A tryptophan on a loop marks this site on an autophagy-related protein from Stentor coeruleus. Nearby lie a pocket lined with nonpolar side chains and several charged residues. The binder is a nanobody, altered in rounds of swaps, each made on the best design so far. The structures and binding outcomes described here are all computed, and none is measured.

Target sequence: MWKFKEDHTLDERKKEVGKIARFWPDKIPMVLEKFKNSRLDNIPKAKLLCPRTYSFFQFISCLRTKLKLDSKQALYVFANEKQLVTGDKSILELYEECKDEDGFLYLKYCEHETLGCNYNLSSE

Starting nanobody: EVQLVESGGGQVETGGSLRLSCQASGSSFEDYEMAWFRQRPGKEREFVATINPSGSSTTYGSSVKGRFTISRDNAKSTVYLQMNSLKPEDTAVYYCYALRVFDSSWGQGTQVTVSS

Here is the predicted structure of the unmutated complex.
């Protein structure tokens, strides 16, 4: 479940992606939300723009810095609540594989591989 | 986080020129994509121009292309908008905008008024 989709209609989300493509042609439009049960900090701004040239590892590094995580604190990221993302994939590759029908790439994060993100074992 | 202050606004006659400046404070200015937006009377904010972190790539709104030039000086943490051949339609509050993956910031705006 995505708060961004609850707050915005499909048409509004598609229009926003269209604006992003015109104003920021080198950026991937993303929505980043925390898993409900995670104890990690929220990031207040769910809508993000990521350079299409980033690897996922670079994105994770930026996210760890934003969340003020040290090397001992775990961070896992899932595309569409479905796929644990590994660091060697580019953001553009991930986008093309996993983008939503509205044109955003939806990501969720948590501190635990199984914490509220039992995505691969349960689609619910 | 970055804080932005615009300057250089004022009154100018049709056909004239103005140069806007946007001074950034805070760390990592060179990581930000920078942009100018404007808000004309009674209208929503609209895109004017953007420049990537290195300054190597720029994009312009159709109504200003060929007349306005965005540039940046990373050593001075400053982005500029050179506005030439100004028209009354360019009258607006101009806003500086900084963007990177996890944060963005708006300036407070500077008024540009183009008289006929």
């Amino acid at each position: 479940m995505w708060k961004f989709k609850e707050d915005h209609t499909l048409d509004e989300r598609k229009k926003e992606v269209g604006k992003i493509a015109r104003f920021w042609p080198d950026k991937i439009p993303m929505v980043l939300e925390k898993f409900k049960n995670s104890r990690l900090d929220n990031i207040p701004k769910a809508k993000l723009l990521c350079p299409r040239t980033y690897s996922f590892f670079q994105f994770i590094s930026c996210l760890r810095t934003k969340l003020k995580l040290d090397s001992k604190q775990a961070l896992y990221v899932f595309a569409n609540e479905k796929q644990l993302v590994t660091g060697d994939k580019s953001i553009l590759e991930l986008y093309e594989e996993c983008k939503d029908e509205d044109g955003f790439l939806y990501l969720k994060y948590c501190e635990h591989e199984t914490l509220g993100c039992n995505y691969n074992l349960s689609s619910e | 986080e970055v804080q932005l202050v615009e300057s250089g606004g004022g009154q100018v006659e049709t056909g004239g020129s103005l140069r806007l400046s946007c001074q950034a404070s805070g760390s990592s200015f060179e990581d930000y994509e920078m942009a100018w937006f404007r808000q004309r009377p009674g209208k929503e904010r609209e895109f004017v121009a953007t420049i990537n972190p290195s300054g190597s790539s720029t994009t312009y709104g159709s109504s200003v292309k060929g007349r306005f030039t965005i540039s940046r000086d990373n050593a001075k943490s400053t982005v500029y908008l050179q506005m030439n051949s100004l028209k009354p339609e360019d009258t607006a509050v101009y806003y500086c905008y900084a963007l990177r993956v996890f944060d963005s910031s708006w300036g407070q705006g500077t008024q540009v008024t183009v008289s006929s």

Numbering runs sequentially along each chain, not by an antibody scheme. At the start, the target's Trp24 is surrounded by the binder's Glu33 and Ala35 in CDR1, Thr50 in CDR2, and Tyr97 and Leu99 in CDR3. The framework's Phe37 and Phe47 rest on target Phe23, while CDR3 extends Val101 and Phe102 toward the pocket.

Q: What does E33V+T50I do, in CDR1 and CDR2?

A: It scores far below the starting design and is dropped. Binder Glu33 and Thr50 both lie against target Trp24, and the glutamate forms a salt bridge with target Lys27, despite the like charge of Asp26 beside it. The variant has no reliable placement. Losing the salt bridge is a plausible cause, though the bulkier isoleucine may contribute.

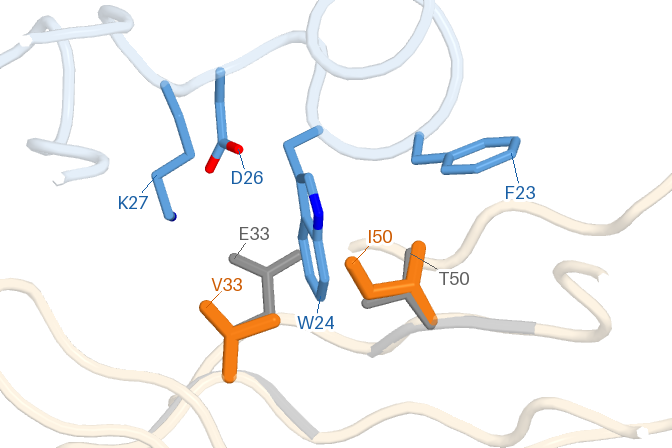
E33V+T50I is laid onto the earlier pose near target Phe23, Trp24, Asp26 and Lys27, with old side chains gray, new ones orange and target residues blue. These views use one predicted model apiece and draw its polar contacts as dashes; the description keeps to bonds found in a majority of the models.

Q: How does V101I fare in CDR3?

A: It scores about level with the starting design, so valine stays. Binder Val101 touches target Cys50 and Phe59, and isoleucine keeps both while reaching Cys62. There appears to be room for another carbon, but little reward for it alone.

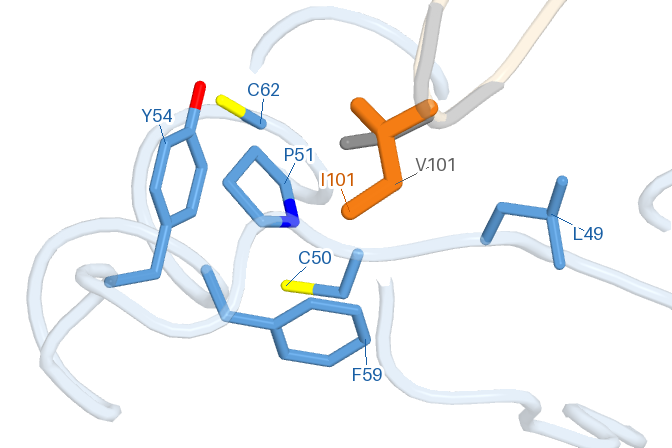
V101I is shown with target Cys50, Tyr54, Phe59 and Cys62.

Q: What comes of Y97E+L99F, both in CDR3?

A: The calculation has no clear preference, and the pair is not kept. Binder Glu97 only grazes target Trp24, where the tyrosine sat snugly. Phe99 keeps the leucine's contact with target Leu49 but leaves Trp24 for Lys27 and Pro51.

The pose shifts too: binder Glu33 and Ala35 come off Trp24, Ser104 loses its hydrogen bond to target Lys45, and binder Phe47 meets target Pro25. The gains and losses may roughly cancel.

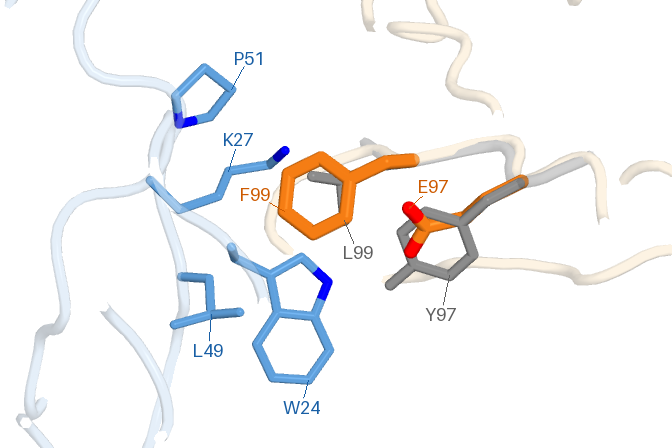
Y97E+L99F is shown near target Trp24, Lys27, Leu49 and Pro51, with the old binder laid onto the new pose.

Q: What happens with F102Q in CDR3?

A: By the model, this variant is far less likely to bind than the starting design. Binder Phe102 sits among target Leu32, Ile43, Leu48, Phe59, Cys62, Leu63 and Lys66, whereas the glutamine variant cannot be placed with confidence. A polar amide would give up water on entering this greasy pocket and find few partners there, which probably explains the loss.

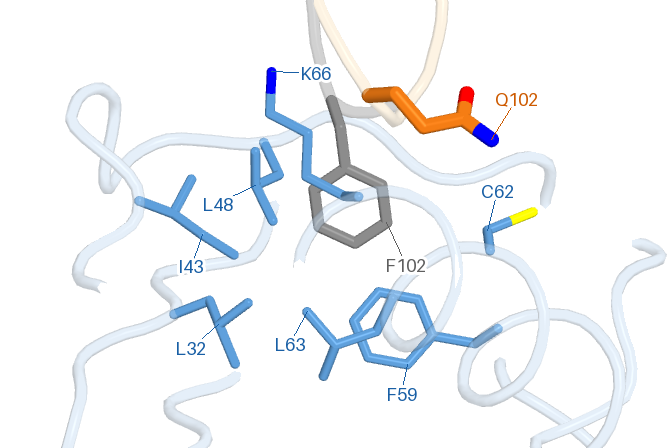
F102Q is laid onto the earlier pose among target Leu32, Ile43, Leu48, Phe59 and Leu63.

Q: And the neighboring swaps V101I+F102L?

A: The calculation disfavors them relative to the starting design. No dependable pose remains to show the former contacts in and beside the pocket. Since V101I alone is neutral, suspicion falls on binder Leu102, which is nonpolar but may fill the space less well than a flat aromatic ring.

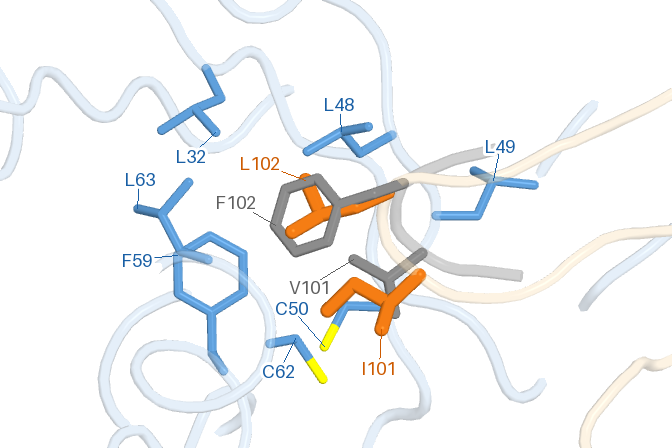
V101I+F102L appears with target Leu32, Leu48, Cys50, Phe59 and Cys62.

Q: How does R100Y+F102Y compare?

A: It falls far below the starting design, with no trustworthy pose. Binder Arg100 only brushes target Leu49, while Phe102 fills the pocket. Tyrosine keeps the ring but adds a hydroxyl that may be costly to bury. This round cannot separate that cost from the change at position 100.

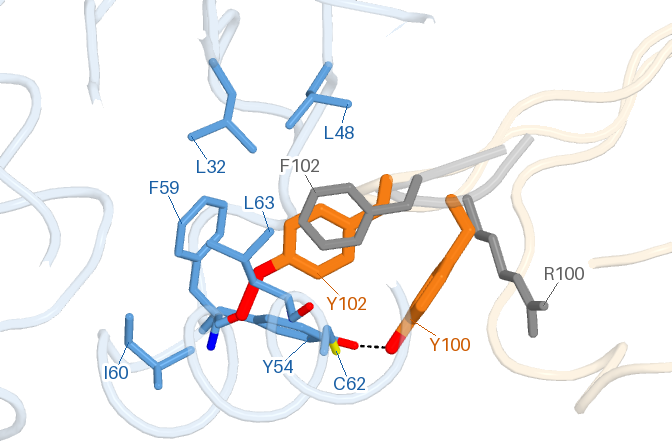
R100Y+F102Y is shown with target Leu32, Leu48, Tyr54, Phe59 and Leu63.

Q: What does T50M+F102Y give?

A: This pair is strongly disfavored against the starting design. It alters the binder's contacts with both target Trp24 and the pocket, and the model cannot settle on a pose. The tyrosine shared with the previous round is a suspect, but a long methionine could also crowd the tryptophan.

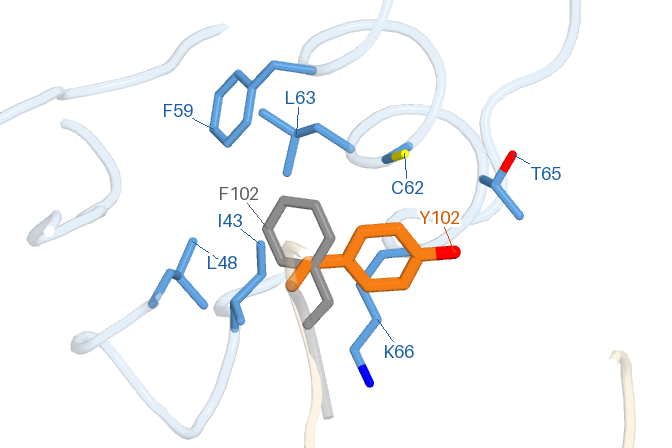
F102Y is shown among target Ile43, Leu48, Phe59, Leu63 and Lys66.

Q: What about T50W+V101W?

A: Binding is far less likely than for the starting design, by the model. Binder Thr50 lies against target Trp24, and binder Val101 against target Cys50 and Phe59. With tryptophans in place of these small side chains, no credible pose emerges. Excess bulk at either position is a reasonable guess.

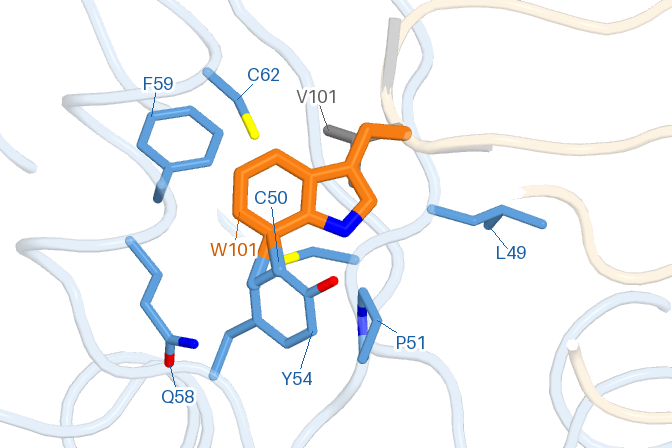
V101W appears beside target Cys50, Pro51, Tyr54, Phe59 and Cys62.

Q: Where does A35L+F102L land?

A: It scores far below the starting design, which remains the best design so far. Binder Ala35 touches target Trp24 with just a methyl group, and Phe102 occupies the pocket; the variant's placement is uncertain. Leucine may be too large for the first spot and a poor shape for the second.

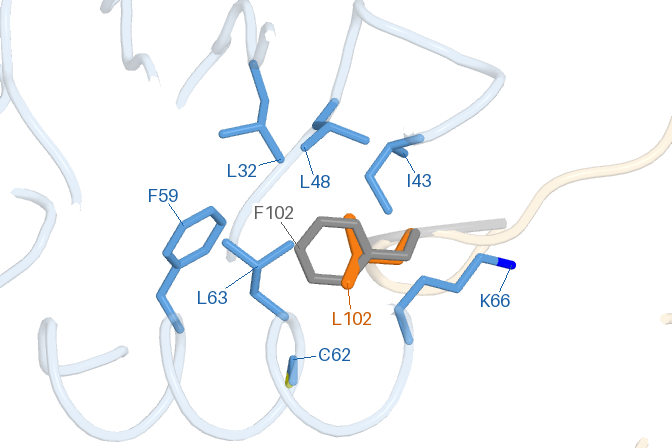
F102L is shown among target Leu32, Ile43, Leu48, Phe59 and Leu63.

Q: What does S57R do in CDR2?

A: The calculation favors it, and it becomes the best design so far. Binder Ser57 has no lasting contact with the target, while the longer arginine just reaches target Asp26. The hydrogen bond from binder Ser104 to target Lys45 is lost. Opposite charges attract even without close packing, which may explain a gain from so light a touch.

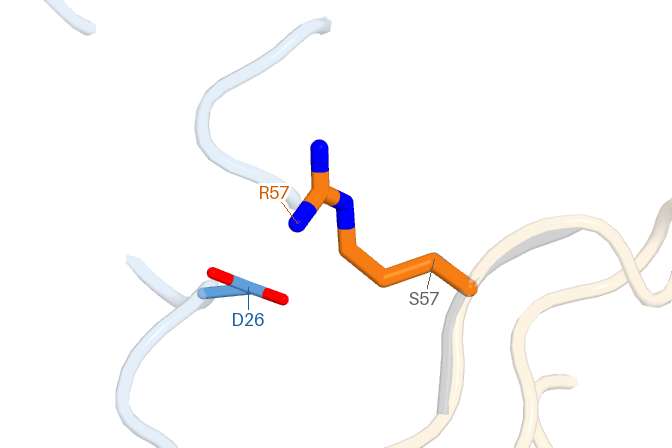
S57R is shown near target Asp26, with the old binder laid onto the new pose.

Q: With Arg57 in place, how does E33R+S104T fare?

A: It scores far below the best design so far and is discarded. Binder Glu33 pairs with target Lys27, whereas binder Ser104 now only skims target Lys45. The variant yields no reliable pose. Turning an attraction to Lys27 into a repulsion is the likelier cause, though the threonine is not tested separately.

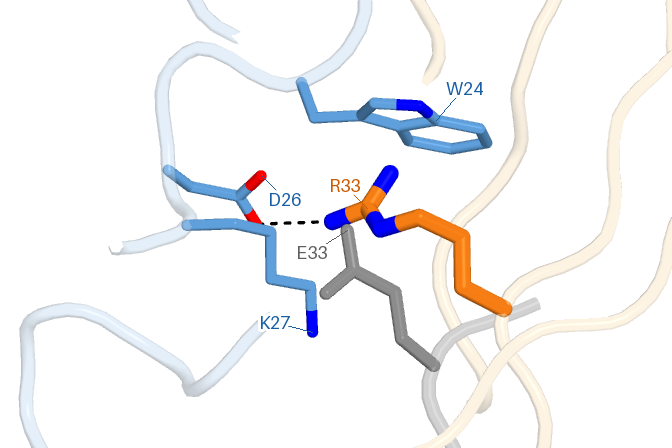
E33R appears with target Trp24, Asp26 and Lys27.

Q: What follows from R57N+L99W?

A: The model rates it less likely to bind than the best design so far. Binder Asn57 loses the arginine's light contact with target Asp26. Trp99 stays on target Leu49 but trades Trp24 for Lys27 and Pro51, and binder Ala35 and Thr50 also leave Trp24. Phenylalanine at position 99 makes a similar move in a neutral round, so the missing arginine or the larger ring may make the difference.

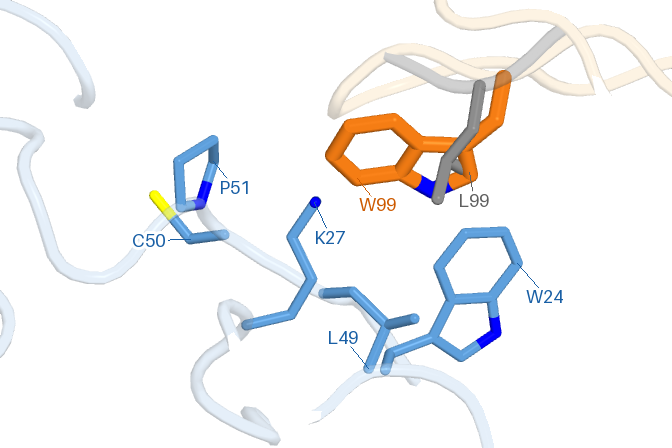
L99W is shown with target Trp24, Lys27, Leu49 and Pro51.

Q: How does R100L+V101I turn out in CDR3?

A: It scores above the best design so far, and both swaps carry forward. Neither arginine nor leucine at binder position 100 holds a steady contact here. Ile101 keeps target Cys50 and Phe59 and exchanges Tyr54 for Cys62, while the backbone of binder Phe102 gains a hydrogen bond to target Lys66. V101I alone is neutral on the starting design, and the contacts do not reveal what Leu100 adds.

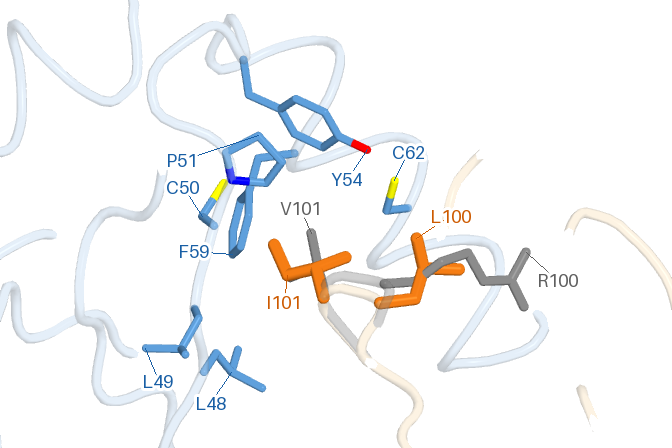
R100L+V101I appears beside target Cys50, Tyr54, Phe59 and Cys62.

Q: What is the effect of E33D+S104D, in CDR1 and CDR3?

A: The calculation strongly favors this pair, making it the best design so far. Binder Asp33 is shorter than glutamate yet still rests on target Trp24 and Lys27 and keeps the salt bridge to the lysine. Binder Asp104 forms a salt bridge with target Lys45, which serine hardly reached, though the backbone hydrogen bond to target Lys66 disappears. The new charge pair is the most visible explanation, but neither swap is tried alone.

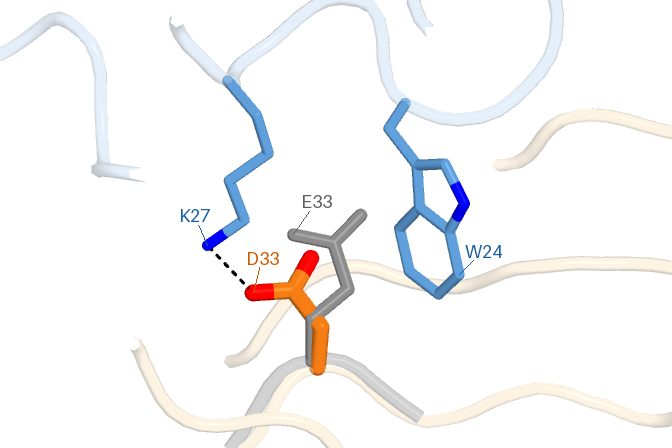
E33D is shown with target Trp24 and Lys27.

Q: What does D33Y do to that design?

A: It makes binding far less likely, by the model, so aspartate stays. Binder Tyr33 touches target Lys27 and Pro51, but gives up the salt bridge and the contact with Trp24. Elsewhere, binder Phe47 leaves Trp24, Thr50 loses a hydrogen bond to the backbone of target Phe23, and binder Arg57 comes away from target Asp26.

New contacts from binder Phe37 to Trp24, and from binder Ile101 to target Leu48 and Tyr54, do not compensate. Together with the valine and arginine rounds, this suggests that position 33 needs a negative charge.

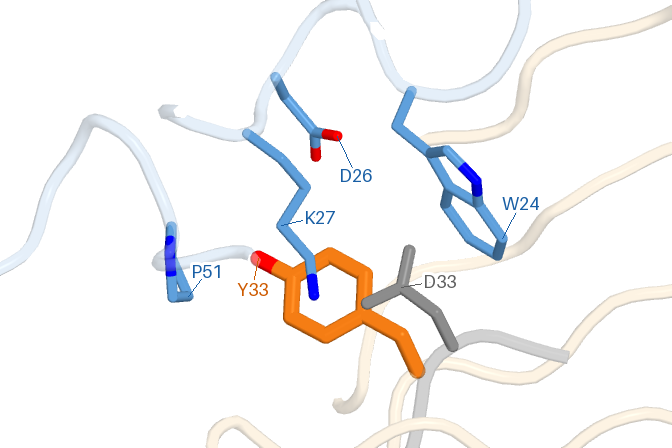
D33Y appears with target Trp24, Asp26, Lys27 and Pro51.

Q: How does L99M+I101L compare?

A: It scores about the same as the best design so far and is not adopted. Binder Met99 touches target Trp24 and Leu49 as leucine does, and binder Leu101 keeps target Cys50 and Phe59 while trading Cys62 for Leu48. Target Lys45 loses its salbridge partner, binder Asp104, but gains a hydrogen bond with the backbone of binder Leu100. Target Asp26 loses its packing against binder Arg57 and lies near the like charge of binder Asp33. Similar nonpolar side chains seem tolerated, although the contacts leave unclear why the polar changes cost so little.

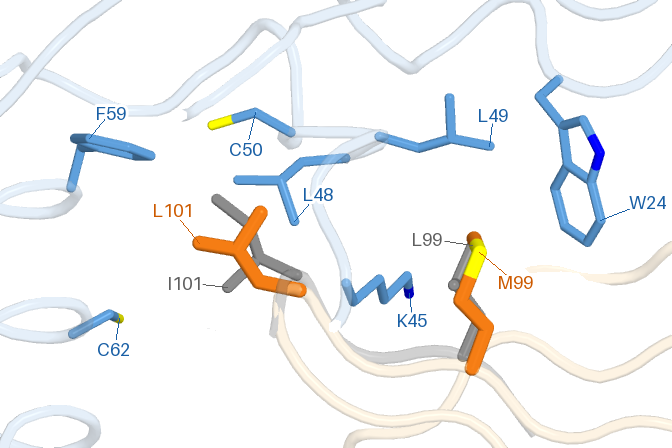
L99M+I101L is shown with target Trp24, Lys45, Leu48, Leu49, Cys50 and Phe59.

Q: What comes of N52G+F102Y, in CDR2 and CDR3?

A: The calculation disfavors it against the best design so far. Binder Gly52 loses the asparagine's faint contact with target Asp26. Binder Tyr102 enters the pocket and hydrogen bonds to the backbone of target Phe59, but no longer meets Ile43, and binder Ile101 leaves target Cys62. Binder Asp104 settles against target Lys45, while binder Asp33 nears the negative Asp26. Every variant carrying Tyr102 scores below its parent, which suggests the hydroxyl is unwelcome, although it always comes with another swap.

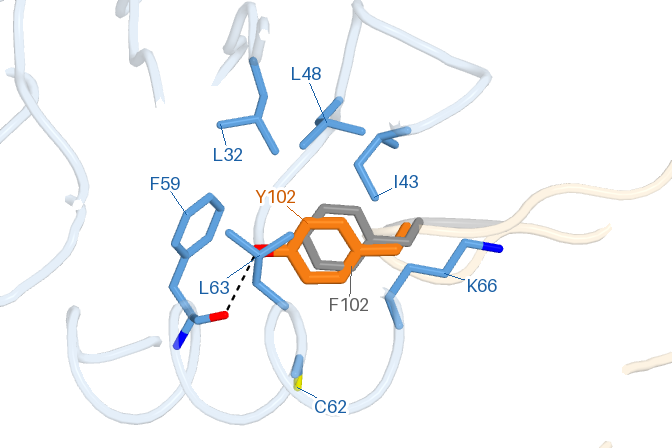
F102Y is shown among target Leu32, Ile43, Leu48, Phe59 and Cys62.

Q: And I101L by itself?

A: By the model, it is about as likely to bind as the best design so far, and isoleucine stays. Binder Leu101 retains target Cys50, Phe59 and Cys62 and adds Leu48. This patch seems to accept either branching pattern, and the added contact brings no clear benefit.

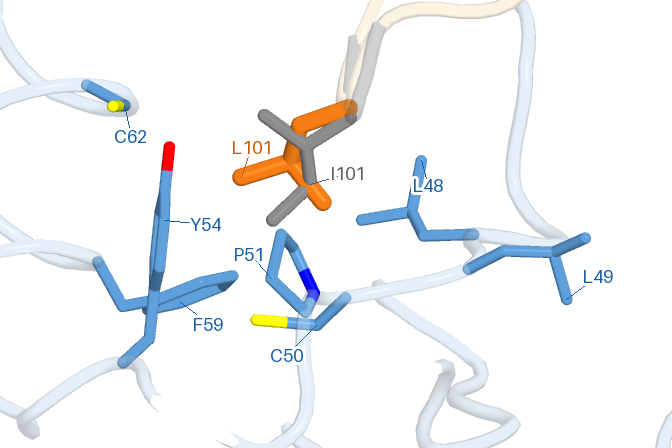
I101L appears beside target Leu48, Cys50, Phe59 and Cys62.

Q: Which design comes out best overall?

A: It is the one carrying E33D+S57R+R100L+V101I+S104D, which scores far above the start and has a confidently predicted interface.

Final nanobody: EVQLVESGGGQVETGGSLRLSCQASGSSFEDYDMAWFRQRPGKEREFVATINPSGSRTTYGSSVKGRFTISRDNAKSTVYLQMNSLKPEDTAVYYCYALLIFDDSWGQGTQVTVSS

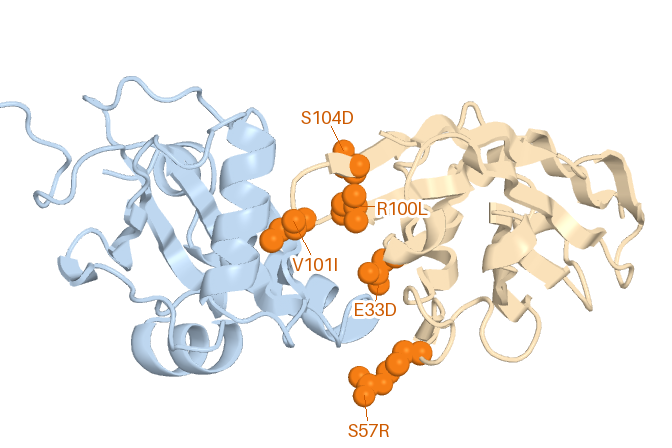
The whole final complex is shown with the target pale blue, the binder pale orange and the side chains that differ from the start as orange spheres.

Q: What does this target want from a binder?

A: The predictions favor phenylalanine at binder position 102, in the pocket around target Leu48, Phe59 and Leu63. Beside it, they accept medium nonpolar side chains: isoleucine, leucine or valine at 101, and leucine or methionine at 99. Around target Phe23 and Trp24, the favored design keeps the binder's small Ala35 and Thr50 and aromatic Phe47 and Tyr97, with binder Thr50 and Thr59 hydrogen bonding to the Phe23 backbone.

They also favor complementary charges: binder Asp33 with target Lys27, binder Arg57 with target Asp26, and binder Asp104 with target Lys45. Binder Asp103, never varied, pairs with target Lys66. The changes to avoid, as the predictions have it, are removing the acid at 33, putting glutamine, leucine or tyrosine at 102, enlarging 35 or 50, and placing tryptophan at 99 or 101. Apart from F102Q and D33Y, those warnings rest on paired swaps.